Target, a putative transcriptional regulator from Cyanobacteriota (possibly a single domain of it): METKRDQPLTLAQLRERANFTQAQLAVTMGVSVSTVSDWENGKKEPRLKHFRLLMEFLGCTFEELCEAFDQVKRR

Starting binder, a nanobody (VHH): QVQLQESGGGSVQPGGSLTLSCAASGYTVDGKPHGWFRQAPGKENEGVAAILSSDDSTTYADSVKGRFTISRDNAKDTVYLRMNSLKPEDTAIYYCASTVYDPSRGHNYAYWGQGTQVTVSS

Computed backbone of the complex, before any changes:
């Protein structure tokens, strides 16, 4: 019996699953909307303090968040 | 059942003050992140203020810094937005939200209130 693994969610997909727009997340994290966009596009990385808050507000695990950022870095 | 209900909206003159309340039920406000958001006619939904779960630090949109204050009262399970020096551009429907573990989903999920109207006009 073969179990098919789902592809890891991107940061944008995690945000949308949690029902946030980029603007809503930006204020929640204390950053600009362009910073959220840059995180989602791999142009910037969040600092360690933002990882815990992202997990809380997006409702995701540390592994999910790391995989989301690893995907955009490969570009 | 997680529910959030905003209240305290209304009409006010420019320069006036209002305090919005967000009454929570189905979860404990303590230790949860909360935010206030708004939707103005013809404009995109935008974040206004947030209070973070880990250290209670607050963040604000640039357009409201120095005028708005988010706070929470854990004993009443209520989150507030005190709005001073109101301007016509603050006119919007204001929503509160929190991210809370949802057993039916198996992960945390953002819950939103239905909104309260704030109107600032002379």
């Amino acid at each position: 019996m073969e179990t098919k693994r789902d592809q890891p969610l991107t940061l944008a997909q995690l945000r949308e699953r949690a029902n946030f727009t980029q603007a809503q997340l930006a204020v929640t994290m204390g950053v600009s909307v362009s910073t959220v966009s840059d995180w989602e596009n791999g142009k910037k990385e969040p600092r360690l303090k933002h990882f815990r808050l992202l997990m809380e507000f997006l409702g995701c695990t540390f592994e999910e968040l790391c995989e989301a950022f690893d995907q955009v870095k490969r570009r | 059942q997680v529910q959030l209900q905003e209240s305290g909206g209304g009409s006010v003159q420019p320069g006036g003050s209002l305090t919005l309340s967000c009454a929570a039920s189905g979860y404990t406000v303590d230790g949860k992140p909360h935010g206030w958001f708004r939707q103005a006619p013809g404009k995109e939904n935008e974040g206004v203020a947030a209070i973070l779960s880990s250290d209670d630090s607050t963040t604000y949109a640039d357009s409201v810094k120095g005028r708005f204050t988010i706070s929470r009262d854990n004993a009443k399970d209520t989150v507030y937005l005190r709005m001073n020096s109101l301007k016509p551009e603050d006119t919007a429907i204001y929503y509160c939200a929190s991210t809370v573990y949802d057993p039916s989903r198996g992960h945390n999920y953002a819950y939103w209130g239905q909104g309260t109207q704030v109107t600032v006009s002379s």

The site is largely helical. The target presents Arg17 and Ala18, then Asn19 and Phe20 in a loop, then Gln24, Val27 and Thr28. A later helical stretch supplies Arg52, Leu53, Glu56 and Phe57, with Gly59 in the loop beyond. The starting nanobody, numbered sequentially along its chain, meets this surface with all three CDRs and with framework residues Phe37 and Trp112.

All structures and binding outcomes here are computational predictions, not measurements. Each mutant is made from, and compared with, the best design so far, called the baseline.

S53G performs on a par with the starting design in silico. In CDR2, Ser53 hydrogen-bonds to the target's Glu56. Glycine reaches the same residue through its backbone, while the binder's Leu52 and Ser54 also engage Glu56. These gains may offset the contacts lost by the binder's Thr59 and Trp112, and the baseline is unchanged.

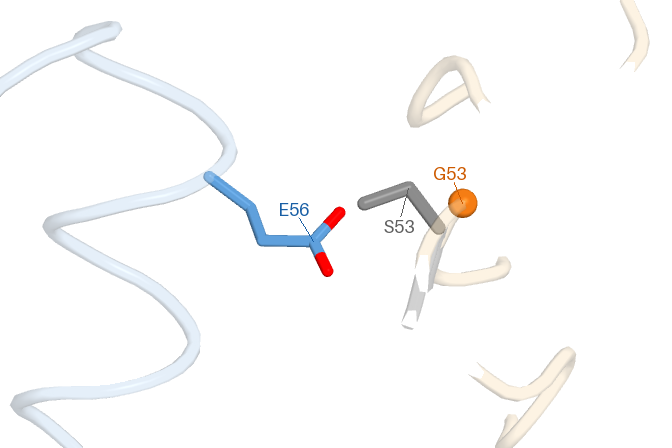
S53G beside target Glu56, with the old binder laid onto the new pose; in close-ups the old side chain is gray, the new one orange and target residues blue. In every panel, a dashed line is a polar contact in that particular model; a bond that most other predictions lack is treated as absent in the text.

For H34S, no appreciable change in affinity is expected. His34 of CDR1 only grazes the target's Phe57, and serine makes no consistent contact, so the position seems to contribute little directly. The substitution is not kept.

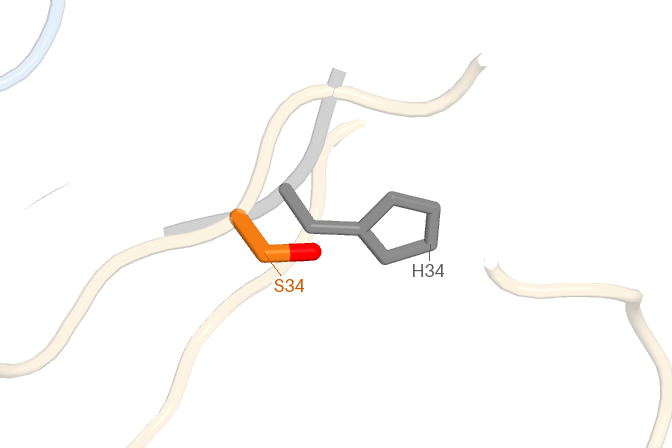
H34S, with no target residue close enough to be drawn.

L52R/S54R underperforms in silico. The binder's Leu52 rests against target Leu53 and Phe57, while Ser54 lies at the fringe of target Arg52 and Glu56. The mutant cannot be placed reliably. Trading a hydrophobic contact for added positive charge near the target's arginine is a plausible cause, though neither substitution is tested alone.

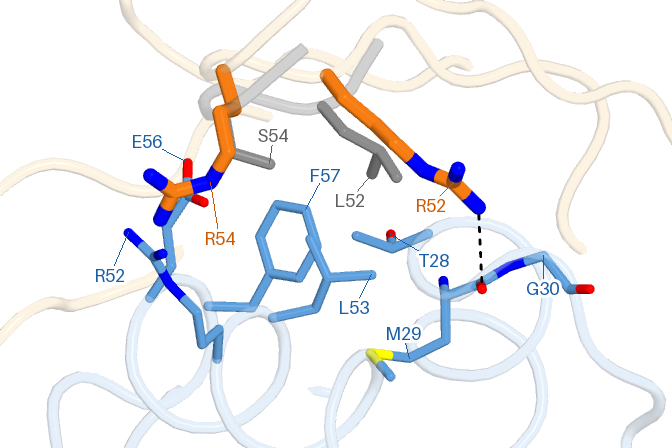
L52R/S54R with target Thr28, Arg52, Leu53, Glu56 and Phe57 among the residues drawn.

S53K/Y109F is expected to reduce affinity. It replaces the serine that bonds to target Glu56 and removes the hydroxyl from a CDR3 tyrosine that brushes target Arg17 and Asn19. Lysine might seem a natural partner for glutamate, but the binding mode becomes uncertain, and either substitution could be responsible.

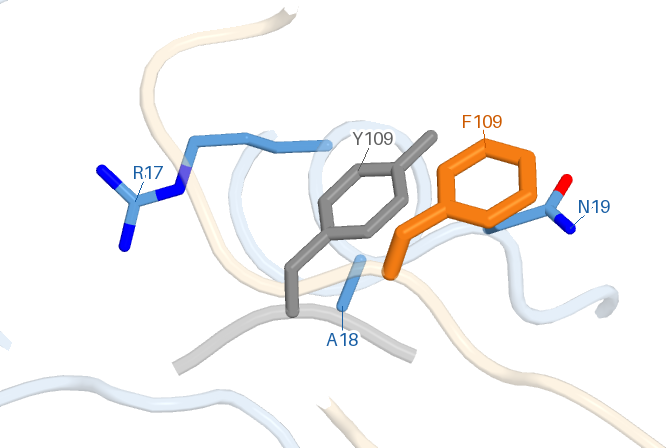
Y109F near target Arg17, Ala18 and Asn19.

The CDR3 mutant N108T/Y109N also underperforms the baseline in silico. Asn108 lies against the target's Gly59, and a β-branched threonine may fit less well there. With Tyr109 shortened at the same time and no dependable model of the complex, the cause remains open.

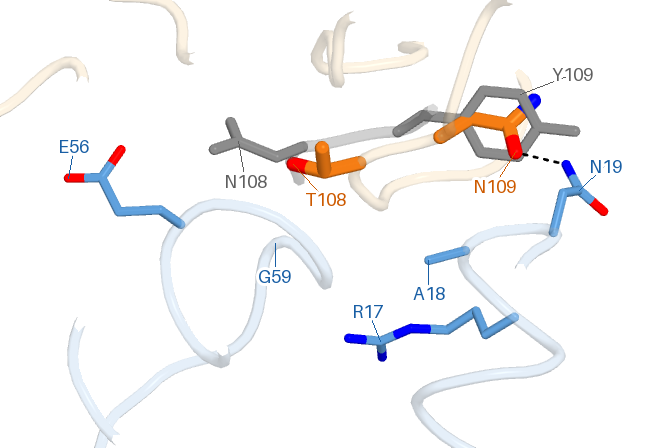
N108T/Y109N with target Arg17, Ala18, Asn19, Glu56 and Gly59.

With P33R/A50W, affinity is again expected to fall. Pro33 of CDR1 contacts the target's Phe57, and Ala50 of CDR2 contacts its Thr28. Both compact residues become much larger, and no clear docking arrangement emerges. A rigid indole may be hard to accommodate, or the loss of proline may unsettle CDR1.

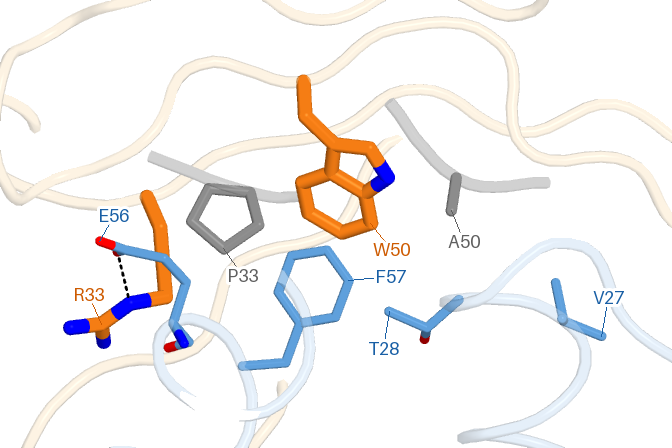
P33R/A50W with target Val27, Thr28, Glu56 and Phe57.

H107S/A110G roughly matches the baseline in silico. In CDR3, serine retains little of His107's contact with target Arg17. Glycine gives up Ala110's contact with target Phe20, but its backbone hydrogen-bonds to target Ala18 and Asn19. Polar gains appear to balance lost packing, and the starting design remains the baseline.

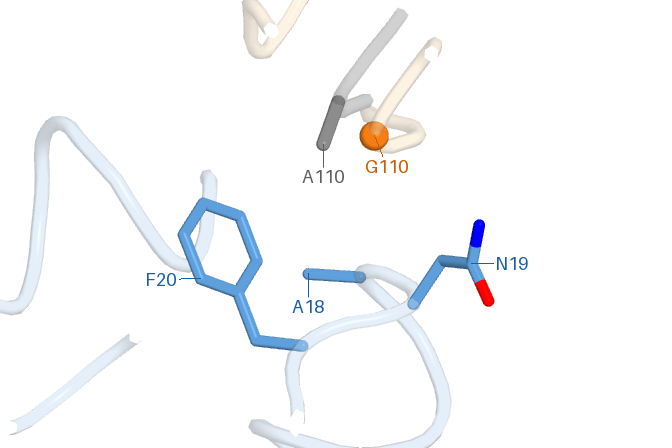
A110G beside target Ala18, Asn19 and Phe20.

Y109S/A110I outperforms the starting design in silico. Ser109, like the tyrosine before it, is only marginally engaged. Ile110 lies against target Asn19 as well as Phe20 and forms a main-chain hydrogen bond with Ala18, combining the backbone pairing seen for glycine with a larger hydrophobic surface.

The whole nanobody also shifts. Its Phe37 moves from target Gln24 to Val27 and Thr28, and its Asn45 reaches Val27. Meanwhile its Leu52 leaves target Phe57, and its Thr59 loses a hydrogen bond to the Val27 backbone. Both substitutions are carried forward as the new baseline.

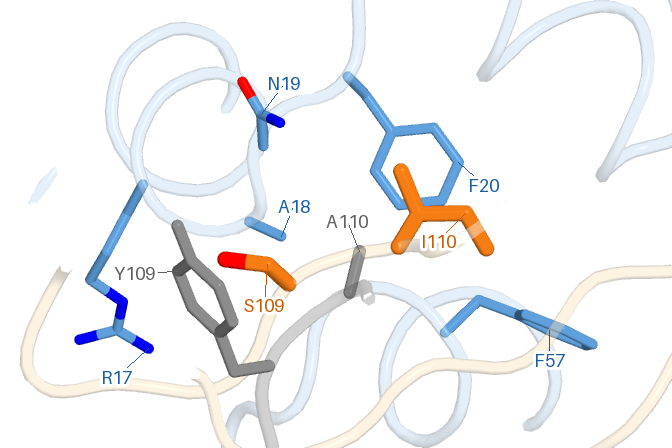
Y109S/A110I with target Arg17, Ala18, Asn19, Phe20 and Phe57.

S53K/S54Y is expected to reduce affinity sharply. In the new baseline, Ser53 bonds to target Glu56 through both backbone and side chain, and Ser54 bonds to target Arg52. The mutant has no well-defined placement, suggesting that large side chains disrupt this close polar fit. Lys53 has now appeared in two weaker-scoring mutants, but never on its own.

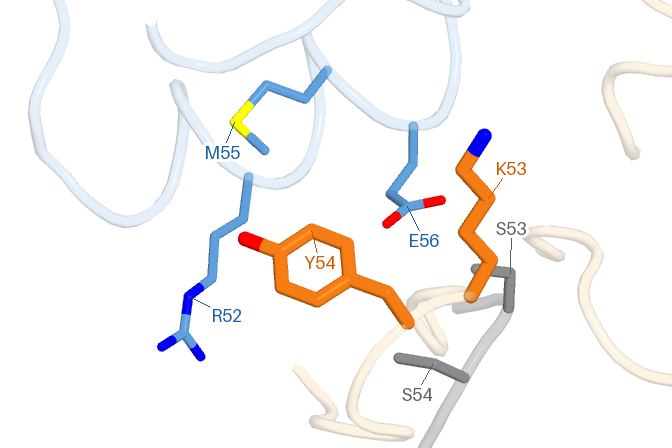
S53K/S54Y with target Arg52, Met55 and Glu56.

The reversion I110A underperforms in silico. Alanine offers much less surface to target Asn19 and Phe20, and the predicted complex is no longer dependable. Because Ser109 stays, this mutant shows that the serine alone does not deliver the earlier gain. The isoleucine matters in this background, although alanine is tolerated alongside the original Tyr109.

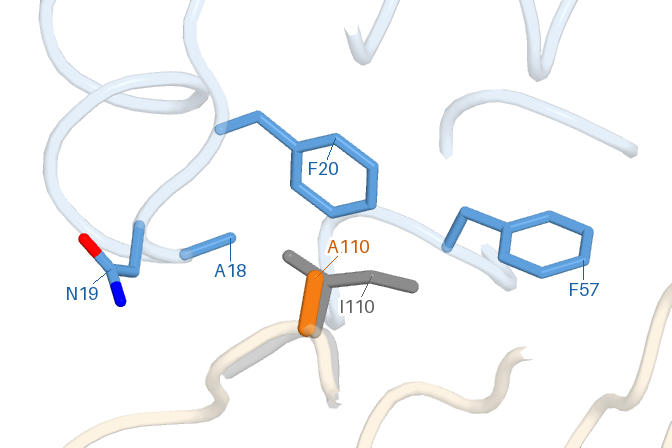
I110A with target Ala18, Asn19, Phe20 and Phe57.

T99V underperforms by a wide margin in silico. Thr99 of CDR3 sits against the target's Phe57 and hydrogen-bonds to its backbone. Valine has nearly the same shape but carries a methyl in place of the hydroxyl, and the binding mode is left unresolved. The hydrogen bond is the likely reason, since a backbone polar group covered without a partner is energetically costly.

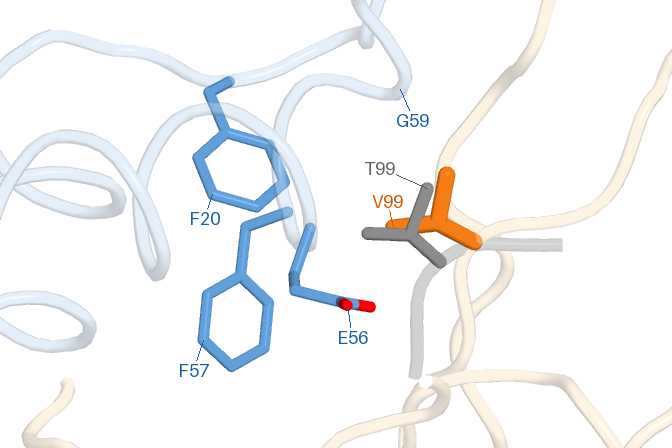
T99V with target Phe20, Glu56, Phe57 and Gly59.

A large drop in affinity is expected for L52F/R105E. The binder's Leu52 now nestles against target Arg52, Leu53 and Glu56. Arg105 of CDR3 donates hydrogen bonds to the backbone of target Glu16 and Arg17 and contacts Asn19. Phenylalanine may crowd the first site, and glutamate cannot serve as a donor at the second, but the uncertain model does not separate these effects.

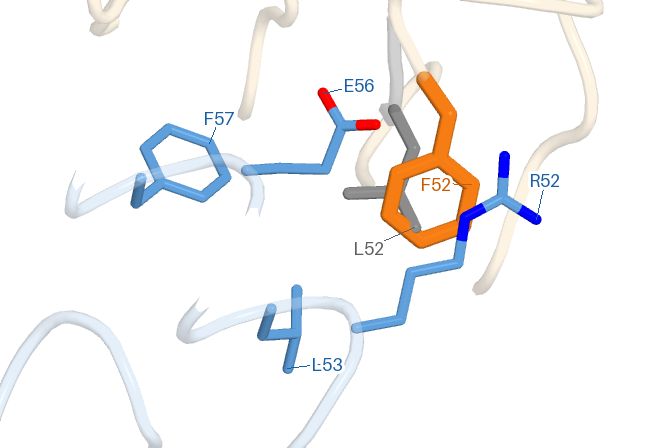
L52F with target Arg52, Leu53, Glu56 and Phe57.

R105Q, by itself, underperforms in silico. The shorter, neutral glutamine makes no lasting contact with the target, so the arginine's backbone bonds disappear. The binder's Asn108 gains a bond to the backbone of target Gly59, while its Leu52 loses touch with target Arg52. In this baseline, arginine's reach or charge appears useful at the end of the target helix.

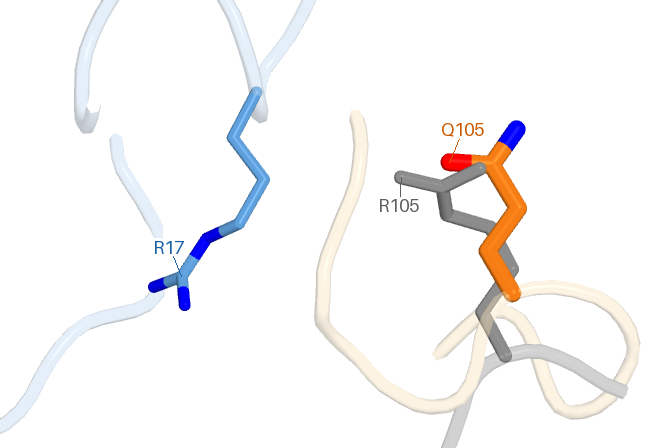
R105Q near target Arg17, with the old binder laid onto the new pose.

R105K/I110V is expected to reduce affinity substantially. Lysine keeps the charge but lacks the guanidinium group that bonds to the target backbone, and valine offers less surface to target Asn19 and Phe20. No reliable complex is obtained. Both substitutions are conservative, yet each falls at a position already shown to be sensitive, and their shares are unknown.

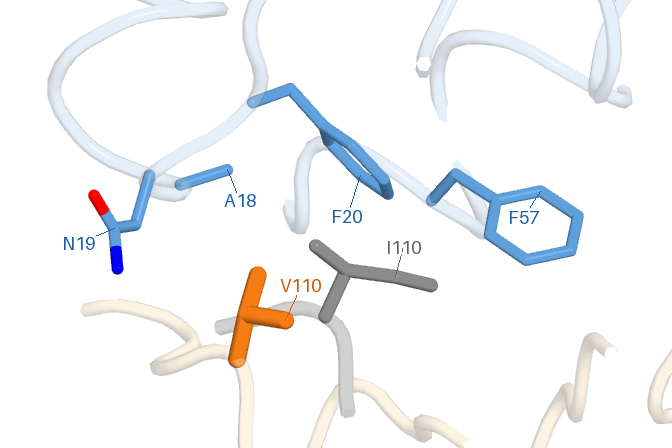
I110V with target Ala18, Asn19, Phe20 and Phe57.

H34M/T99V likewise underperforms severely in silico. Methionine replaces a histidine at the margin of target Phe57, and valine again removes the hydroxyl that bonds to that residue's backbone. The placement is uncertain, as it is for T99V alone, so Met34 evidently provides no rescue.

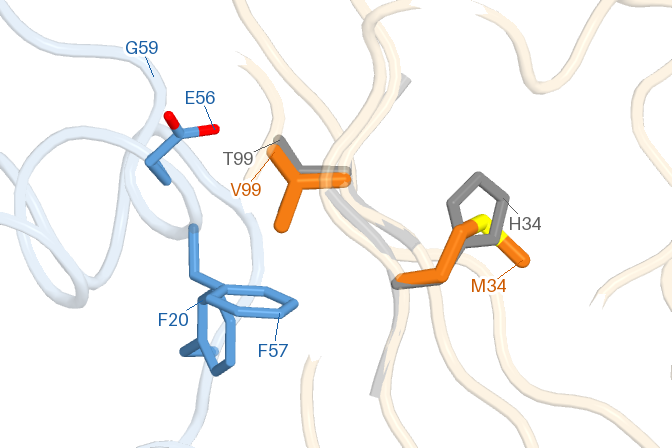
H34M/T99V laid onto the earlier design's pose, with target Phe20, Glu56, Phe57 and Gly59.

A50K is expected to enhance affinity greatly. In the baseline, Ala50 touches only the target's Phe57. Lysine keeps that contact, extends along target Thr28 and hydrogen-bonds to its backbone. Its chemistry seems well matched to the site, with a flexible hydrocarbon stem for the nonpolar surface and a terminal amine for a backbone carbonyl. The tryptophan tried earlier, with P33R and before the shift, offers bulk without that flexibility. Lys50 joins the baseline.

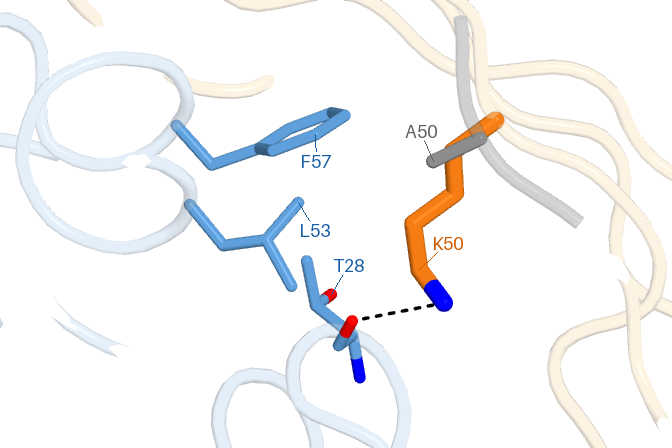
A50K with target Thr28, Leu53 and Phe57.

S53G/S109R outperforms this baseline in silico. Gly53 preserves the backbone bond to target Glu56, the binder's Ser54 adds bonds to the same glutamate, and Lys50 gains contact with target Leu53. Arg109 lies against target Ala18 and Asn19, which serine only skims. Arg105 loses its contacts with target Glu16, Arg17 and Asn19, so these are not indispensable in every background.

S53G is neutral in the starting design, which hints at a contribution from Arg109, but the background has changed and neither substitution is isolated here. Both are retained.

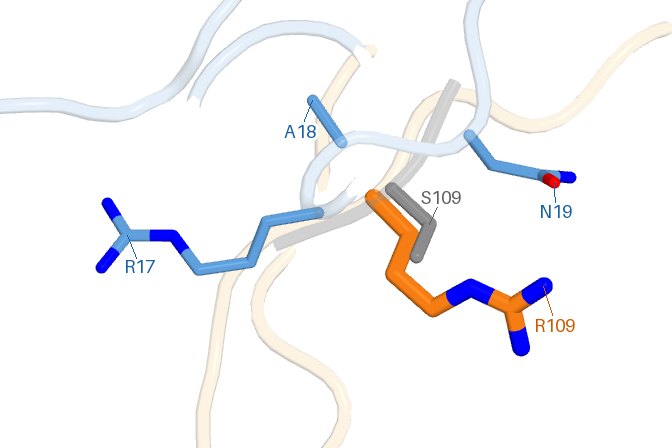
S109R with target Arg17, Ala18 and Asn19.

The best design overall is therefore A50K/S53G/Y109R/A110I relative to the start. It far outperforms the starting nanobody in silico, and its interface is predicted with confidence.

Its sequence is: QVQLQESGGGSVQPGGSLTLSCAASGYTVDGKPHGWFRQAPGKENEGVAKILGSDDSTTYADSVKGRFTISRDNAKDTVYLRMNSLKPEDTAIYYCASTVYDPSRGHNRIYWGQGTQVTVSS

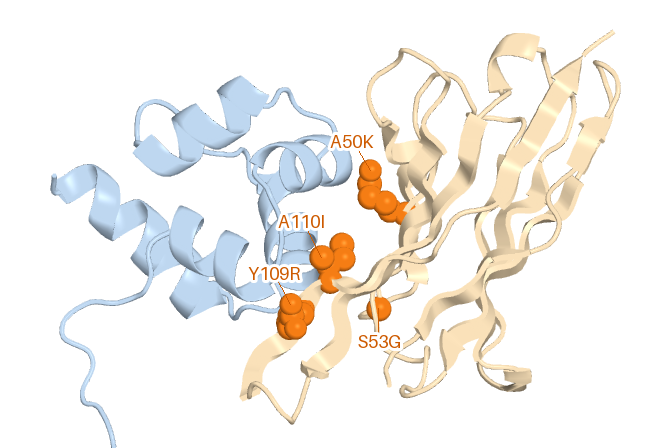
The final complex, with the target in pale blue, the binder in pale orange and side chains that differ from the start as orange spheres.

For this target, the predictions favor side chains that cover nonpolar surface while satisfying nearby backbone groups. The clearest evidence is for three binder positions. Position 50 favors a long, flexible donor, lysine, spanning target Thr28, Leu53 and Phe57. Position 99 favors threonine, whose hydroxyl reaches the Phe57 backbone. Position 110 favors isoleucine, which covers target Asn19 and Phe20 while its main chain pairs with Ala18.

Around these, the favored binder keeps Leu52 and small residues at 53 and 54 against target Arg52 and Glu56, with its Asp55 forming a salt bridge to that arginine. Pro33 and framework residues Phe37, Asn45 and Trp112 supply further packing, while His107, Asn108 and Arg109 line target Arg17, Gly59 and Ala18–Asn19, respectively. Arg105 is best retained, although its role depends on context.

The predictions disfavor removing the hydroxyl at binder position 99 and shrinking Ile110. Less certainly, because the evidence comes from paired substitutions, they also disfavor bulky or positively charged replacements at binder positions 52 to 54.